The target was the large ribosomal subunit protein eL19 from archaea of the TACK group, possibly a single domain of it. The binding site lay mainly on its helices and neighbouring loops, a surface rich in lysine and arginine. The binder was an 85-residue minibinder with four helices. All structures and effects on binding below are a model's plausible estimates, and none was measured.

Target sequence: MNLRSKKELVARTLGVGVSRIKLMPEAAERISDAITRDEIRSLVKEKAIIVLQKRGVSRARVKKDKRSGPGSRKGSKGARQGKKEVWVKKVRALRRHLKYLLEHGIISKENYKKLYRWVKGGQIRTIKRLDEVAKELGRRGE

Starting binder: EENLYEVFMQALINNGLSEDEAFDLMDEIHDVMEDVDPDDEQELFDRFYALLMEAGVSEDDSIDLSIEMIAFFHELIEMAAEDAQ

Co-folded model of the target and the binder:
């Protein structure tokens, strides 16, 4: 099966246009006539198959589809939306507390950036832990 | 232990961004995570890709990073949900 045929198979399986498919070299070797839908999904997850955005089109401009008004919203949230709301609440609280520490001189600008990266990376997930790490950095940095 | 946030920072720096520019771009990436339904993977991809391309990240890296950032986002929200139980 040649590269063009492999792209067409993947495109049909994923429901996207063939021009949006990029096959990494390792994926090209793995794709055959007998490949299953689940195997194609695994290759996408491994980043061996890439689904490209349409060239030159910003998805923020999808509002030119007038049918996407408020009444066309899905009837339910996605499976992860409730978990996201928990995460957003926690991250905003951590960010507010970290800014408080910086503004009141409790941490340096250098330590603020370090702590900020750990909060955004998910390594610090509670205000108690943030305070503990900030104190540890202060003792070592002083 | 390897932090995915730091992997993204290093990839941005390798694409020519300063550390401060990469830091600011990751903050914009995080803002998208706060705004978009985590199951709307096409919207997440489109938003991340546009930000990365505007910052001068190569097209190949912009595609790869956008996909990885979706997976990272899903990990972050799973950890937060587990902590809340």
């Amino acid at each position: 099966m040649n590269l063009r045929s492999k792209k067409e198979l993947v495109a049909r399986t994923l429901g996207v246009g063939v021009s949006r498919i990029k096959l990494m070299p390792e994926a090209a070797e793995r794709i055959s006539d007998a490949i299953t839908r689940d195997e194609i999904r695994s290759l996408v997850k491994e980043k061996a198959i890439i689904v490209l955005q349409k060239r030159g089109v910003s998805r923020a401009r999808v509002k030119k589809d007038k049918r996407s008004g408020p009444g066309s919203r899905k009837g339910s949230k996605g499976a992860r939306q409730g978990k996201k709301e928990v995460w957003v609440k926690k991250v905003r609280a951590l960010r507010r507390h970290l800014k408080y520490l910086l503004e009141h001189g409790i941490i340096s600008k250098e330590n603020y950036k370090k702590l900020y990266r750990w909060v955004k990376g998910g390594q610090i997930r509670t205000i108690k832990r943030l305070d503990e790490v900030a104190k540890e950095l202060g003792r070592r940095g002083e | 232990e390897e932090n995915l946030y730091e992997v993204f920072m290093q990839a941005l720096i390798n694409n020519g961004l300063s550390e401060d520019e990469a830091f600011d771009l990751m903050d914009e990436i995080h803002d998208v995570m706060e705004d978009v339904d985590p199951d709307d993977e096409q919207e997440l991809f489109d938003r991340f890709y546009a930000l990365l391309m505007e910052a001068g990240v190569s097209e190949d890296d912009s595609i790869d990073l956008s996909i990885e950032m979706i997976a990272f986002f899903h990990e972050l929200i799973e950890m937060a949900a587990e902590d809340a139980q």

## Step 1: positions 6, 41, 43 and 76

The binder was changed from E to F at position 6, E to R at 41, E to M at 43 and L to Y at 76. Predicted affinity fell far below that of the starting design, and the variant could not be placed reliably. E6 had formed a salt bridge with target R117 and L76 had rested on target W87, while E41 and E43 only grazed the target. Losing three acids opposite a basic surface may have contributed.

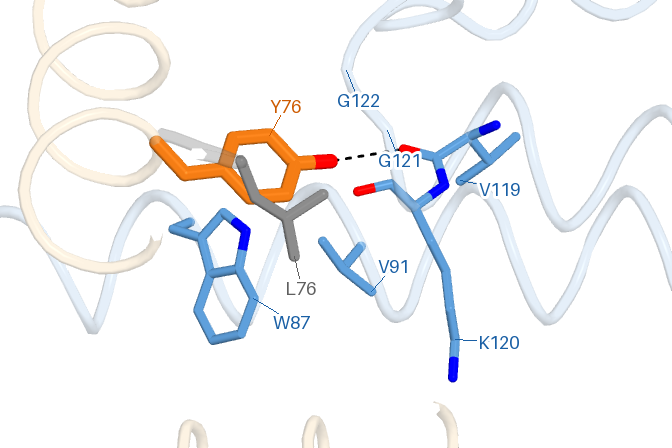
L to Y at position 76 near target W87 and K120, with the old side chain gray, the new one orange and target residues blue. The close-ups each come from a single predicted structure, whose polar contacts are dashed; the text counts only contacts that most of the models share.

## Step 2: position 45

With F to M at position 45, the computed affinity was roughly maintained. F45, in helix 3, had lain against target L52 and Q53, whereas methionine made no lasting contact. The binder shifted, and its D83 gained a salt bridge with target K90, so the ring's contacts appeared dispensable. The starting design was kept.

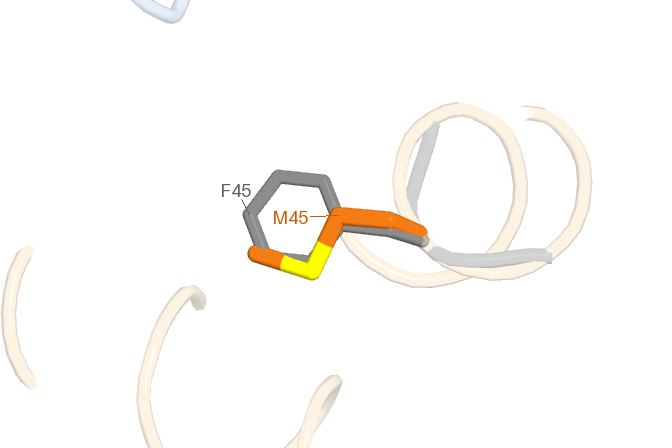
F to M at position 45, with the old binder laid onto the new pose and no target residue close enough to draw.

## Step 3: positions 79, 80 and 81

A variant with M to D at position 79 and A to W at both 80 and 81 was expected to bind about as strongly as the start. In a shifted pose, D79 replaced packing on target R125 with a salt bridge. W80 kept target W87, lost a backbone hydrogen bond to K90, and packed against K90, V91, L94 and R125, while W81 added target V86 to K83. The end of helix 4 apparently had room for bulk, but the set brought no net gain and was not kept.

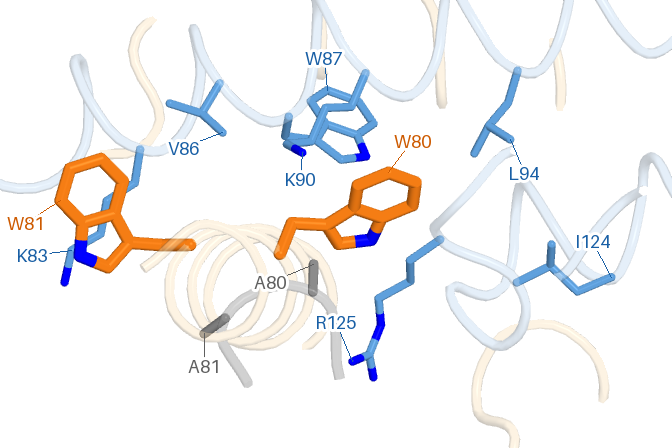
A to W at positions 80 and 81, near target K83, V86, W87 and K90.

## Step 4: positions 20, 78 and 80

After D to Q at position 20, E to D at 78 and A to L at 80, modelled affinity was diminished, and no pose was dependable. D20 and E78 had paired with target K113 and K83, respectively; glutamine lacks the charge and aspartate has less reach. Since tryptophan had fitted at position 80, leucine's size alone seemed an unlikely cause.

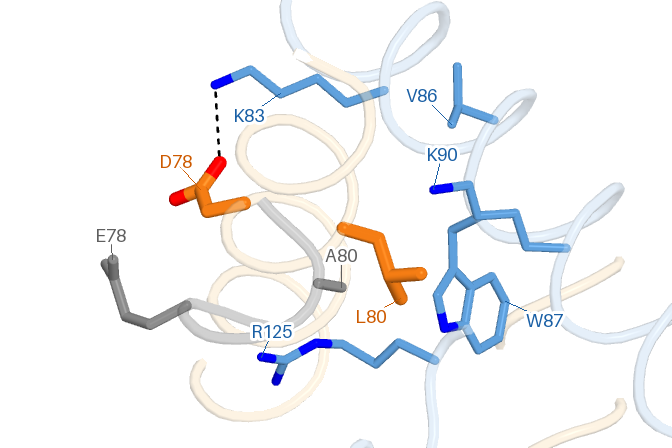
A to L at position 80 and E to D at 78, near target K83, W87 and K90.

## Step 5: positions 6, 78, 79 and 83

With E to V at position 6, E to W at 78, M to G at 79 and D to N at 83, predicted affinity decreased sharply, leaving the binding mode uncertain. The replaced acids had formed salt bridges with target R117, K83 and R125, and M79 had also packed on R125. Lost charge pairing was a plausible cause, as was glycine's tendency to loosen a helix.

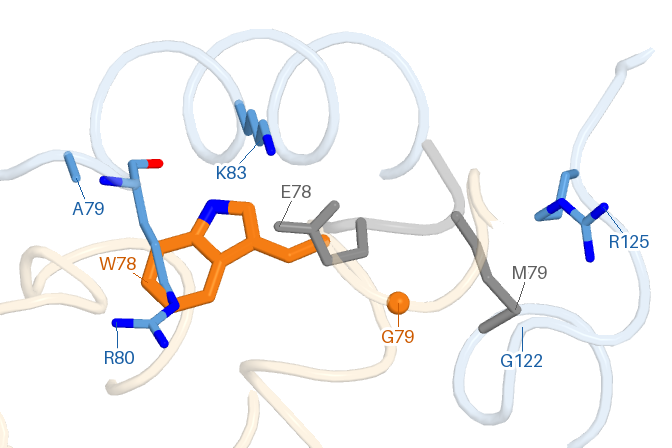
E to W at position 78 and M to G at 79, laid onto the earlier pose near target K83 and R125.

## Step 6: positions 34, 43, 63 and 78

The variant with E to D at position 34, E to S at 43, I to L at 63 and E to T at 78 was expected to bind far less strongly. It had no trustworthy pose. E34 had reached target R92 and R95 while lying across W87 and V88, a span aspartate might not cover. Threonine could not preserve the salt bridge with target K83, and the change at 63, beside target I50 and L52, could also have mattered.

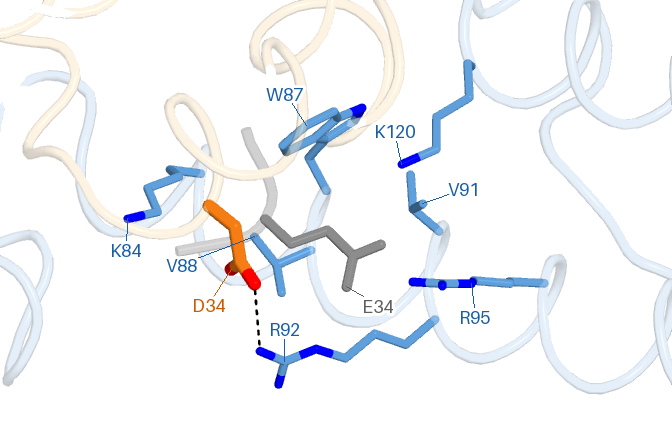
E to D at position 34, near target W87, V88, R92 and R95.

## Step 7: positions 5, 39 and 68

For Y to R at position 5, D to E at 39 and E to L at 68, computed affinity was greatly reduced, with no settled pose. Y5 had packed against target R117, K120 and G121, where arginine would face like charges. D39 had held target R80 and the backbone of A79 and R80, an arrangement possibly sensitive to side-chain length. Leucine could not replace the salt bridge from E68 to target K47.

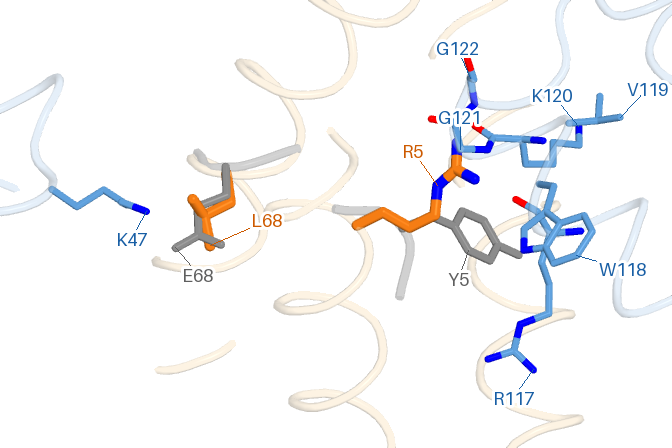
Y to R at position 5 and E to L at 68, laid onto the earlier pose near target R117, K120 and K47.

## Step 8: positions 39, 73 and 81

With D to S at position 39, F to S at 73 and A to Q at 81, predicted affinity dropped steeply, and the model found no convincing placement. The serines removed the charge facing target R80 and the ring covering target K84 and W87, either of which might have been costly. A81, beside target K83, had already accepted a larger residue in step 3.

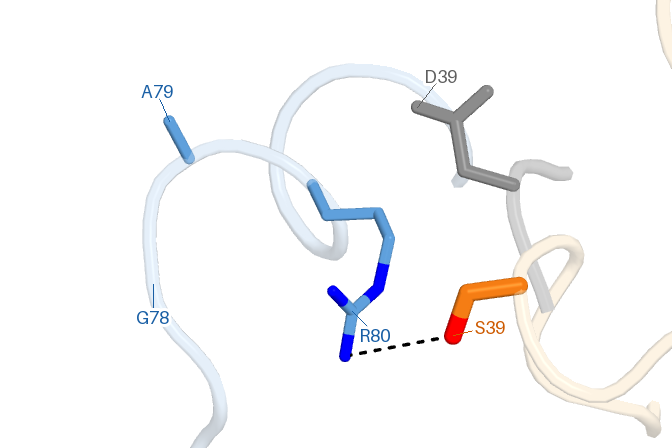
D to S at position 39, near target G78, A79 and R80.

## Step 9: positions 49, 68 and 77

The variant carrying Y to P at position 49, E to F at 68 and I to K at 77 was expected to bind much more weakly, and its pose was unresolved. I77 had nestled among target R80, K83, K84 and W87, an unfavourable setting for another positive charge. Proline may also have distorted helix 3 where Y49 met target Q53, and phenylalanine could not form the salt bridge to target K47.

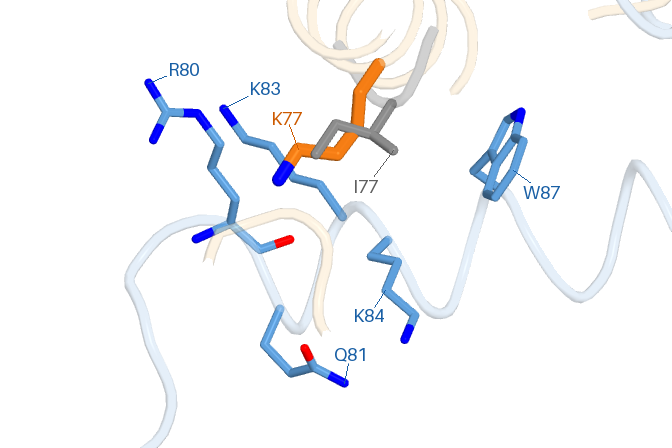
I to K at position 77, laid onto the earlier pose near target R80, K83, K84 and W87.

## Step 10: positions 5, 27, 60 and 83

Following Y to N at position 5, D to N at 27, D to V at 60 and D to N at 83, modelled affinity was far lower, without a reliable pose. The substitutions removed the ring against target R117 and K120, neutralised the partner of target Y116, and took away the acids paired with target K22 and R125. Their separate effects could not be distinguished, and the starting design still stood.

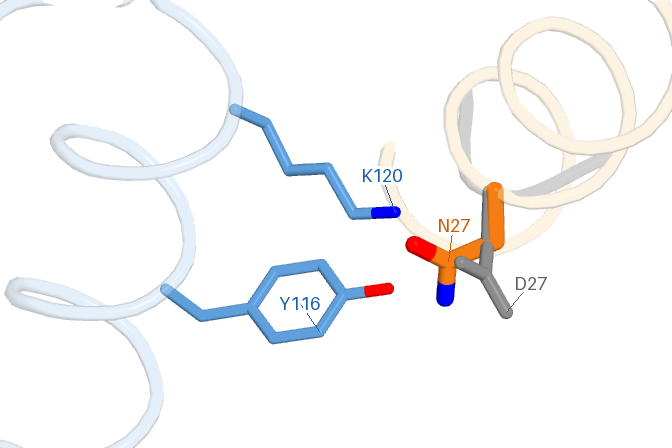
D to N at position 27, laid onto the earlier pose near target Y116 and K120.

## Step 11: position 30

With H to F at position 30, predicted affinity increased. H30, in helix 2, had packed on target W87 and K120 and hydrogen-bonded to the K120 backbone. Phenylalanine gave up that bond but kept the packing, suggesting that a nonpolar ring better suited the tryptophan and the lysine's hydrocarbon stem. Elsewhere, target K90 exchanged its hydrogen bond with binder A80 for a salt bridge with binder D83. This became the best design so far.

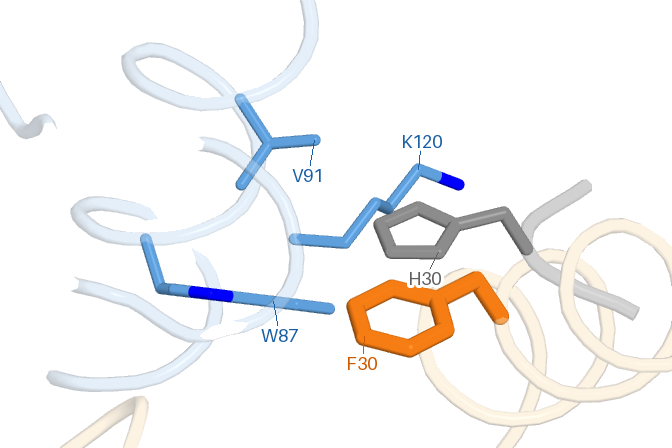
H to F at position 30, near target W87, V91 and K120.

## Step 12: positions 3, 33 and 75

A variant with N to D at position 3, M to Q at 33 and E to M at 75 was expected to bind more strongly still. Position 3 stayed against target Q123, position 33 stayed on target W87, and position 75 made no steady contact, so local contacts did not explain the gain. As the pose shifted, binder D27 packed on target Y116 and binder E78 paired with target R80, while some other packing was lost. All three substitutions were carried forward.

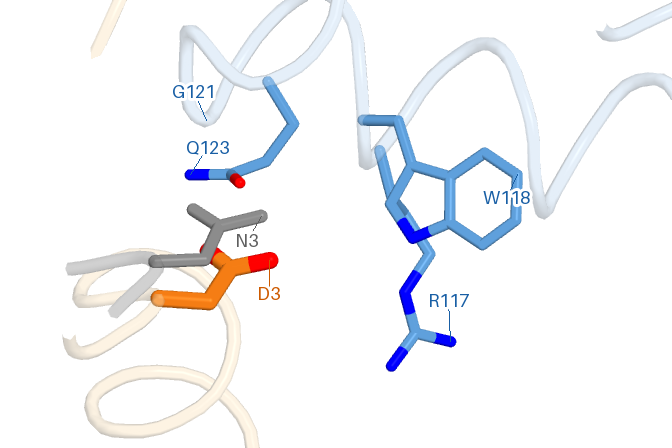
N to D at position 3, near target W118, G121 and Q123.

## Step 13: positions 34, 36, 38 and 45

For E to R at position 34, V to L at 36, P to A at 38 and F to W at 45, computed affinity fell far below the best design so far. E34 had paired with target R92, whereas arginine brought a like charge close to R92 and R95, making repulsion a likely contributor. L36 and A38 retained their contacts, and W45 gained packing on target V16 and V51. The pose moved, however, and binder D37 and D39 lost hydrogen bonds to the backbone of target G78 and A79.

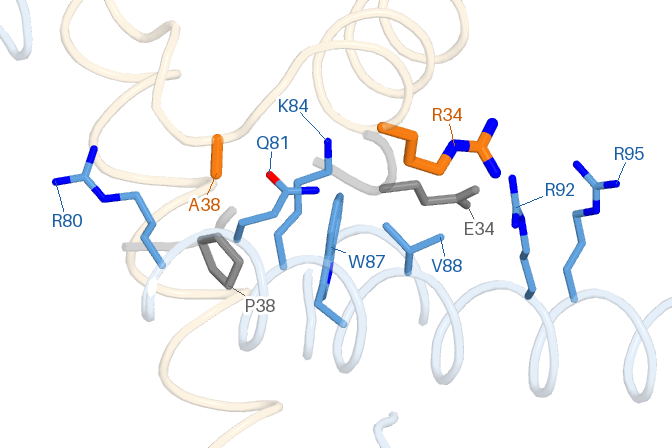
E to R at position 34 and P to A at 38, near target Q81, K84, R92 and R95.

## Step 14: position 28

With E to R at position 28, predicted affinity decreased greatly. Neither side chain touched the target steadily, and the only new contact was binder I67 against target K22, so the contacts offered no explanation. Reversing a charge in helix 2 may have weakened the overall attraction to this basic protein.

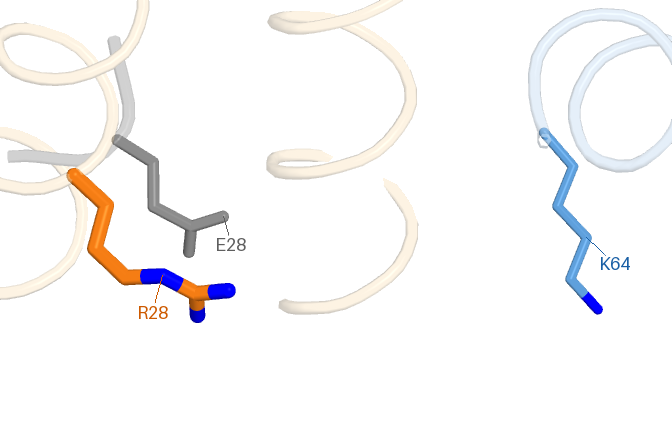
E to R at position 28, near target K64.

## Step 15: positions 1, 27, 33 and 35

The variant with E to P at position 1, D to E at 27, Q to M at 33 and D to E at 35 was expected to bind more tightly. E27 preserved the hydrogen bond to target Y116 and the salt bridge with target K120. The restored M33 kept W87 and added a backbone hydrogen bond to K84 on the target, while P1 and E35 made only glancing contact. The pose adjusted, bringing binder F73, I77 and D83 against target K84, R80 and R125, although binder E78 lost its pairing with R80. No single substitution could be credited, and all were kept.

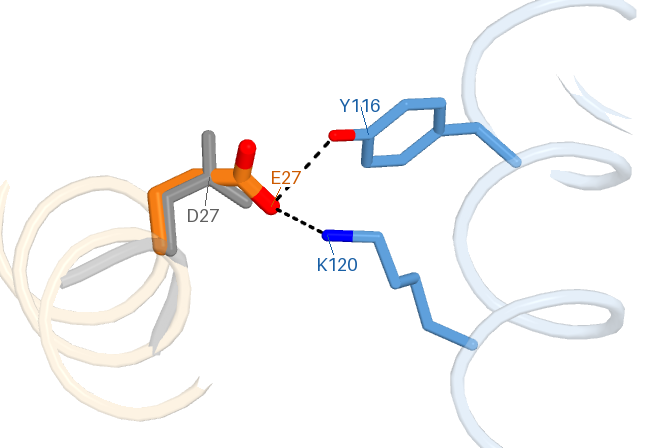
D to E at position 27, with the old binder laid onto the new pose near target Y116 and K120.

## Step 16: positions 3, 37, 45 and 80

After D to E at position 3, D to F at 37, F to M at 45 and A to S at 80, modelled affinity was much diminished and the pose was uncertain. D3 had rested on target Q123, and F45 on target K22, although methionine at 45 had been neutral in the starting design. Losing an acid near target R73 and K84, or putting a polar serine against target W87, may have been unfavourable.

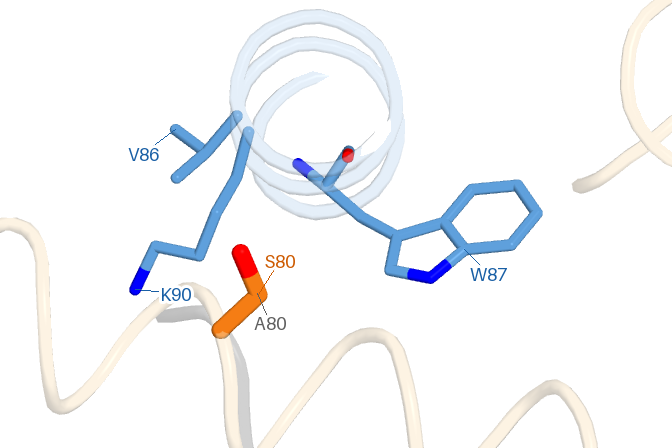
A to S at position 80, laid onto the earlier pose near target V86, W87 and K90.

## Step 17: position 42

With Q to T at position 42, predicted affinity was essentially maintained. Q42, in helix 3, had only brushed target K22 and I50, and threonine made no persistent contact in a shifted pose. The position seemed peripheral, and the substitution was not kept.

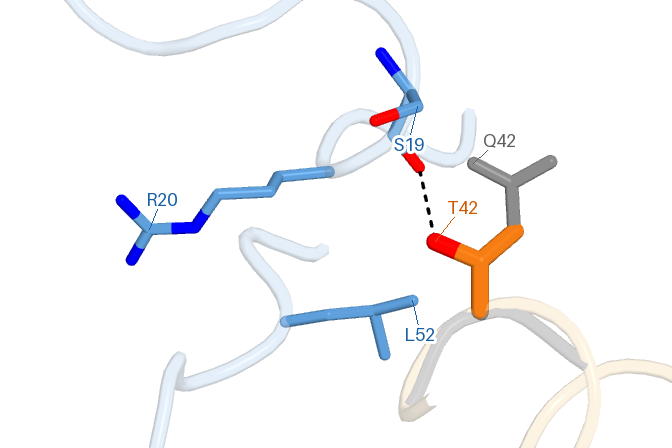
Q to T at position 42, with the old binder laid onto the new pose near target S19, R20 and L52.

## Step 18: position 50

The variant with A to G at position 50 was expected to bind about as strongly as the best design so far. Neither residue engaged the target steadily, which suggested that this methyl group in helix 3 mattered little. Alanine was retained.

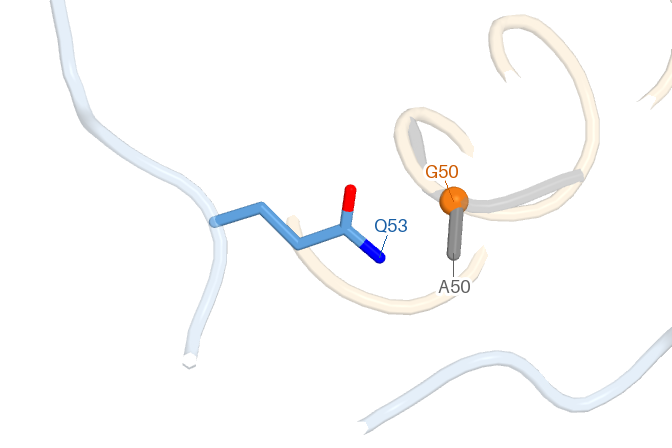
A to G at position 50, with the old binder laid onto the new pose near target Q53.

## Step 19: positions 3, 72, 73 and 74

For D to W at position 3, F to Q at 72, F to W at 73 and H to Y at 74, computed affinity was far lower. W3 added target W118 to Q123, and W73 and Y74 kept their predecessors' partners, but Q72 largely lost the packing on target G121. The pose shifted, separating binder E27 from its salt bridge with target K120 and binder M33 from target K84 and W87. The altered shape of helix 4 may have displaced helix 2.

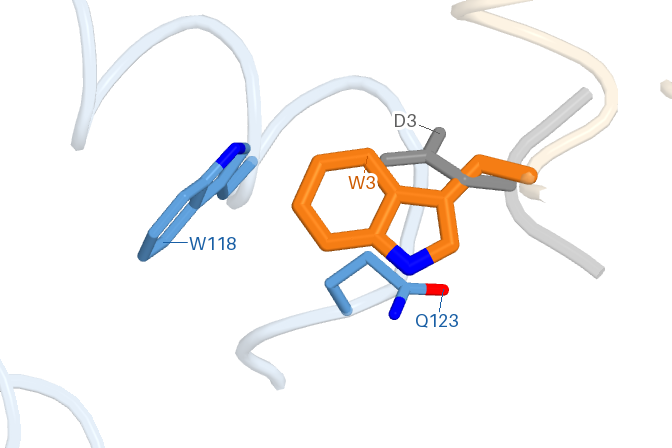
D to W at position 3, with the old binder laid onto the new pose near target W118 and Q123.

## The final design and the target's preferences

The best design overall came from step 15, with a confidently modelled interface and a predicted affinity far above the start. It carried P1, D3, E27, F30, E35 and M75 as substitutions.

Final binder: PEDLYEVFMQALINNGLSEDEAFDLMEEIFDVMEEVDPDDEQELFDRFYALLMEAGVSEDDSIDLSIEMIAFFHMLIEMAAEDAQ

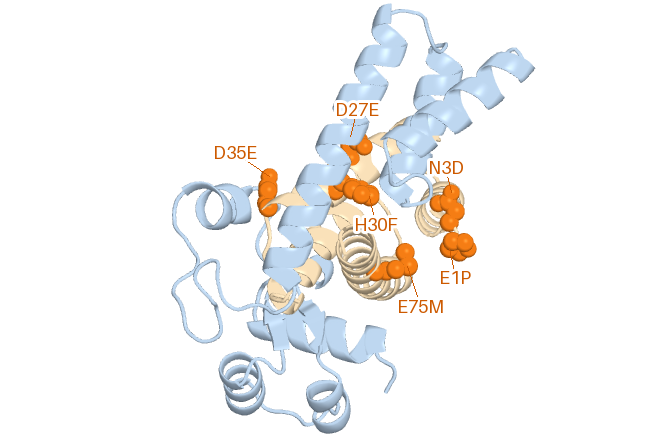
The whole final complex, with the target pale blue, the binder pale orange and side chains differing from the start shown as orange spheres.

The predictions favoured a nonpolar core around target W87, supplied by binder F30, M33, F73, L76, I77 and A80, with phenylalanine at 30 the only gain traced to a single substitution. Beside it, the binder's aromatic Y5, F23 and F72 covered target Y116, R117, K120 and G121, and binder P38 lay against target R80, Q81 and K84. Acidic binder residues surrounded this core: E6 and E19 paired with target R117, E27 with K120, E34 with R92, D39 with R80, E78 with K83, and D83 with K90 and R125.

The predictions disfavoured turning acids into arginine, even at position 28 outside the steady contacts. They also argued against stripping away salt bridges or replacing Y5, F72, F73 and I77 with polar residues, although that evidence came from combined substitutions. Binder positions 42, 45 and 50 tolerated the single changes tried, and extra bulk at 80 and 81 brought no predicted advantage in the one set that tested both.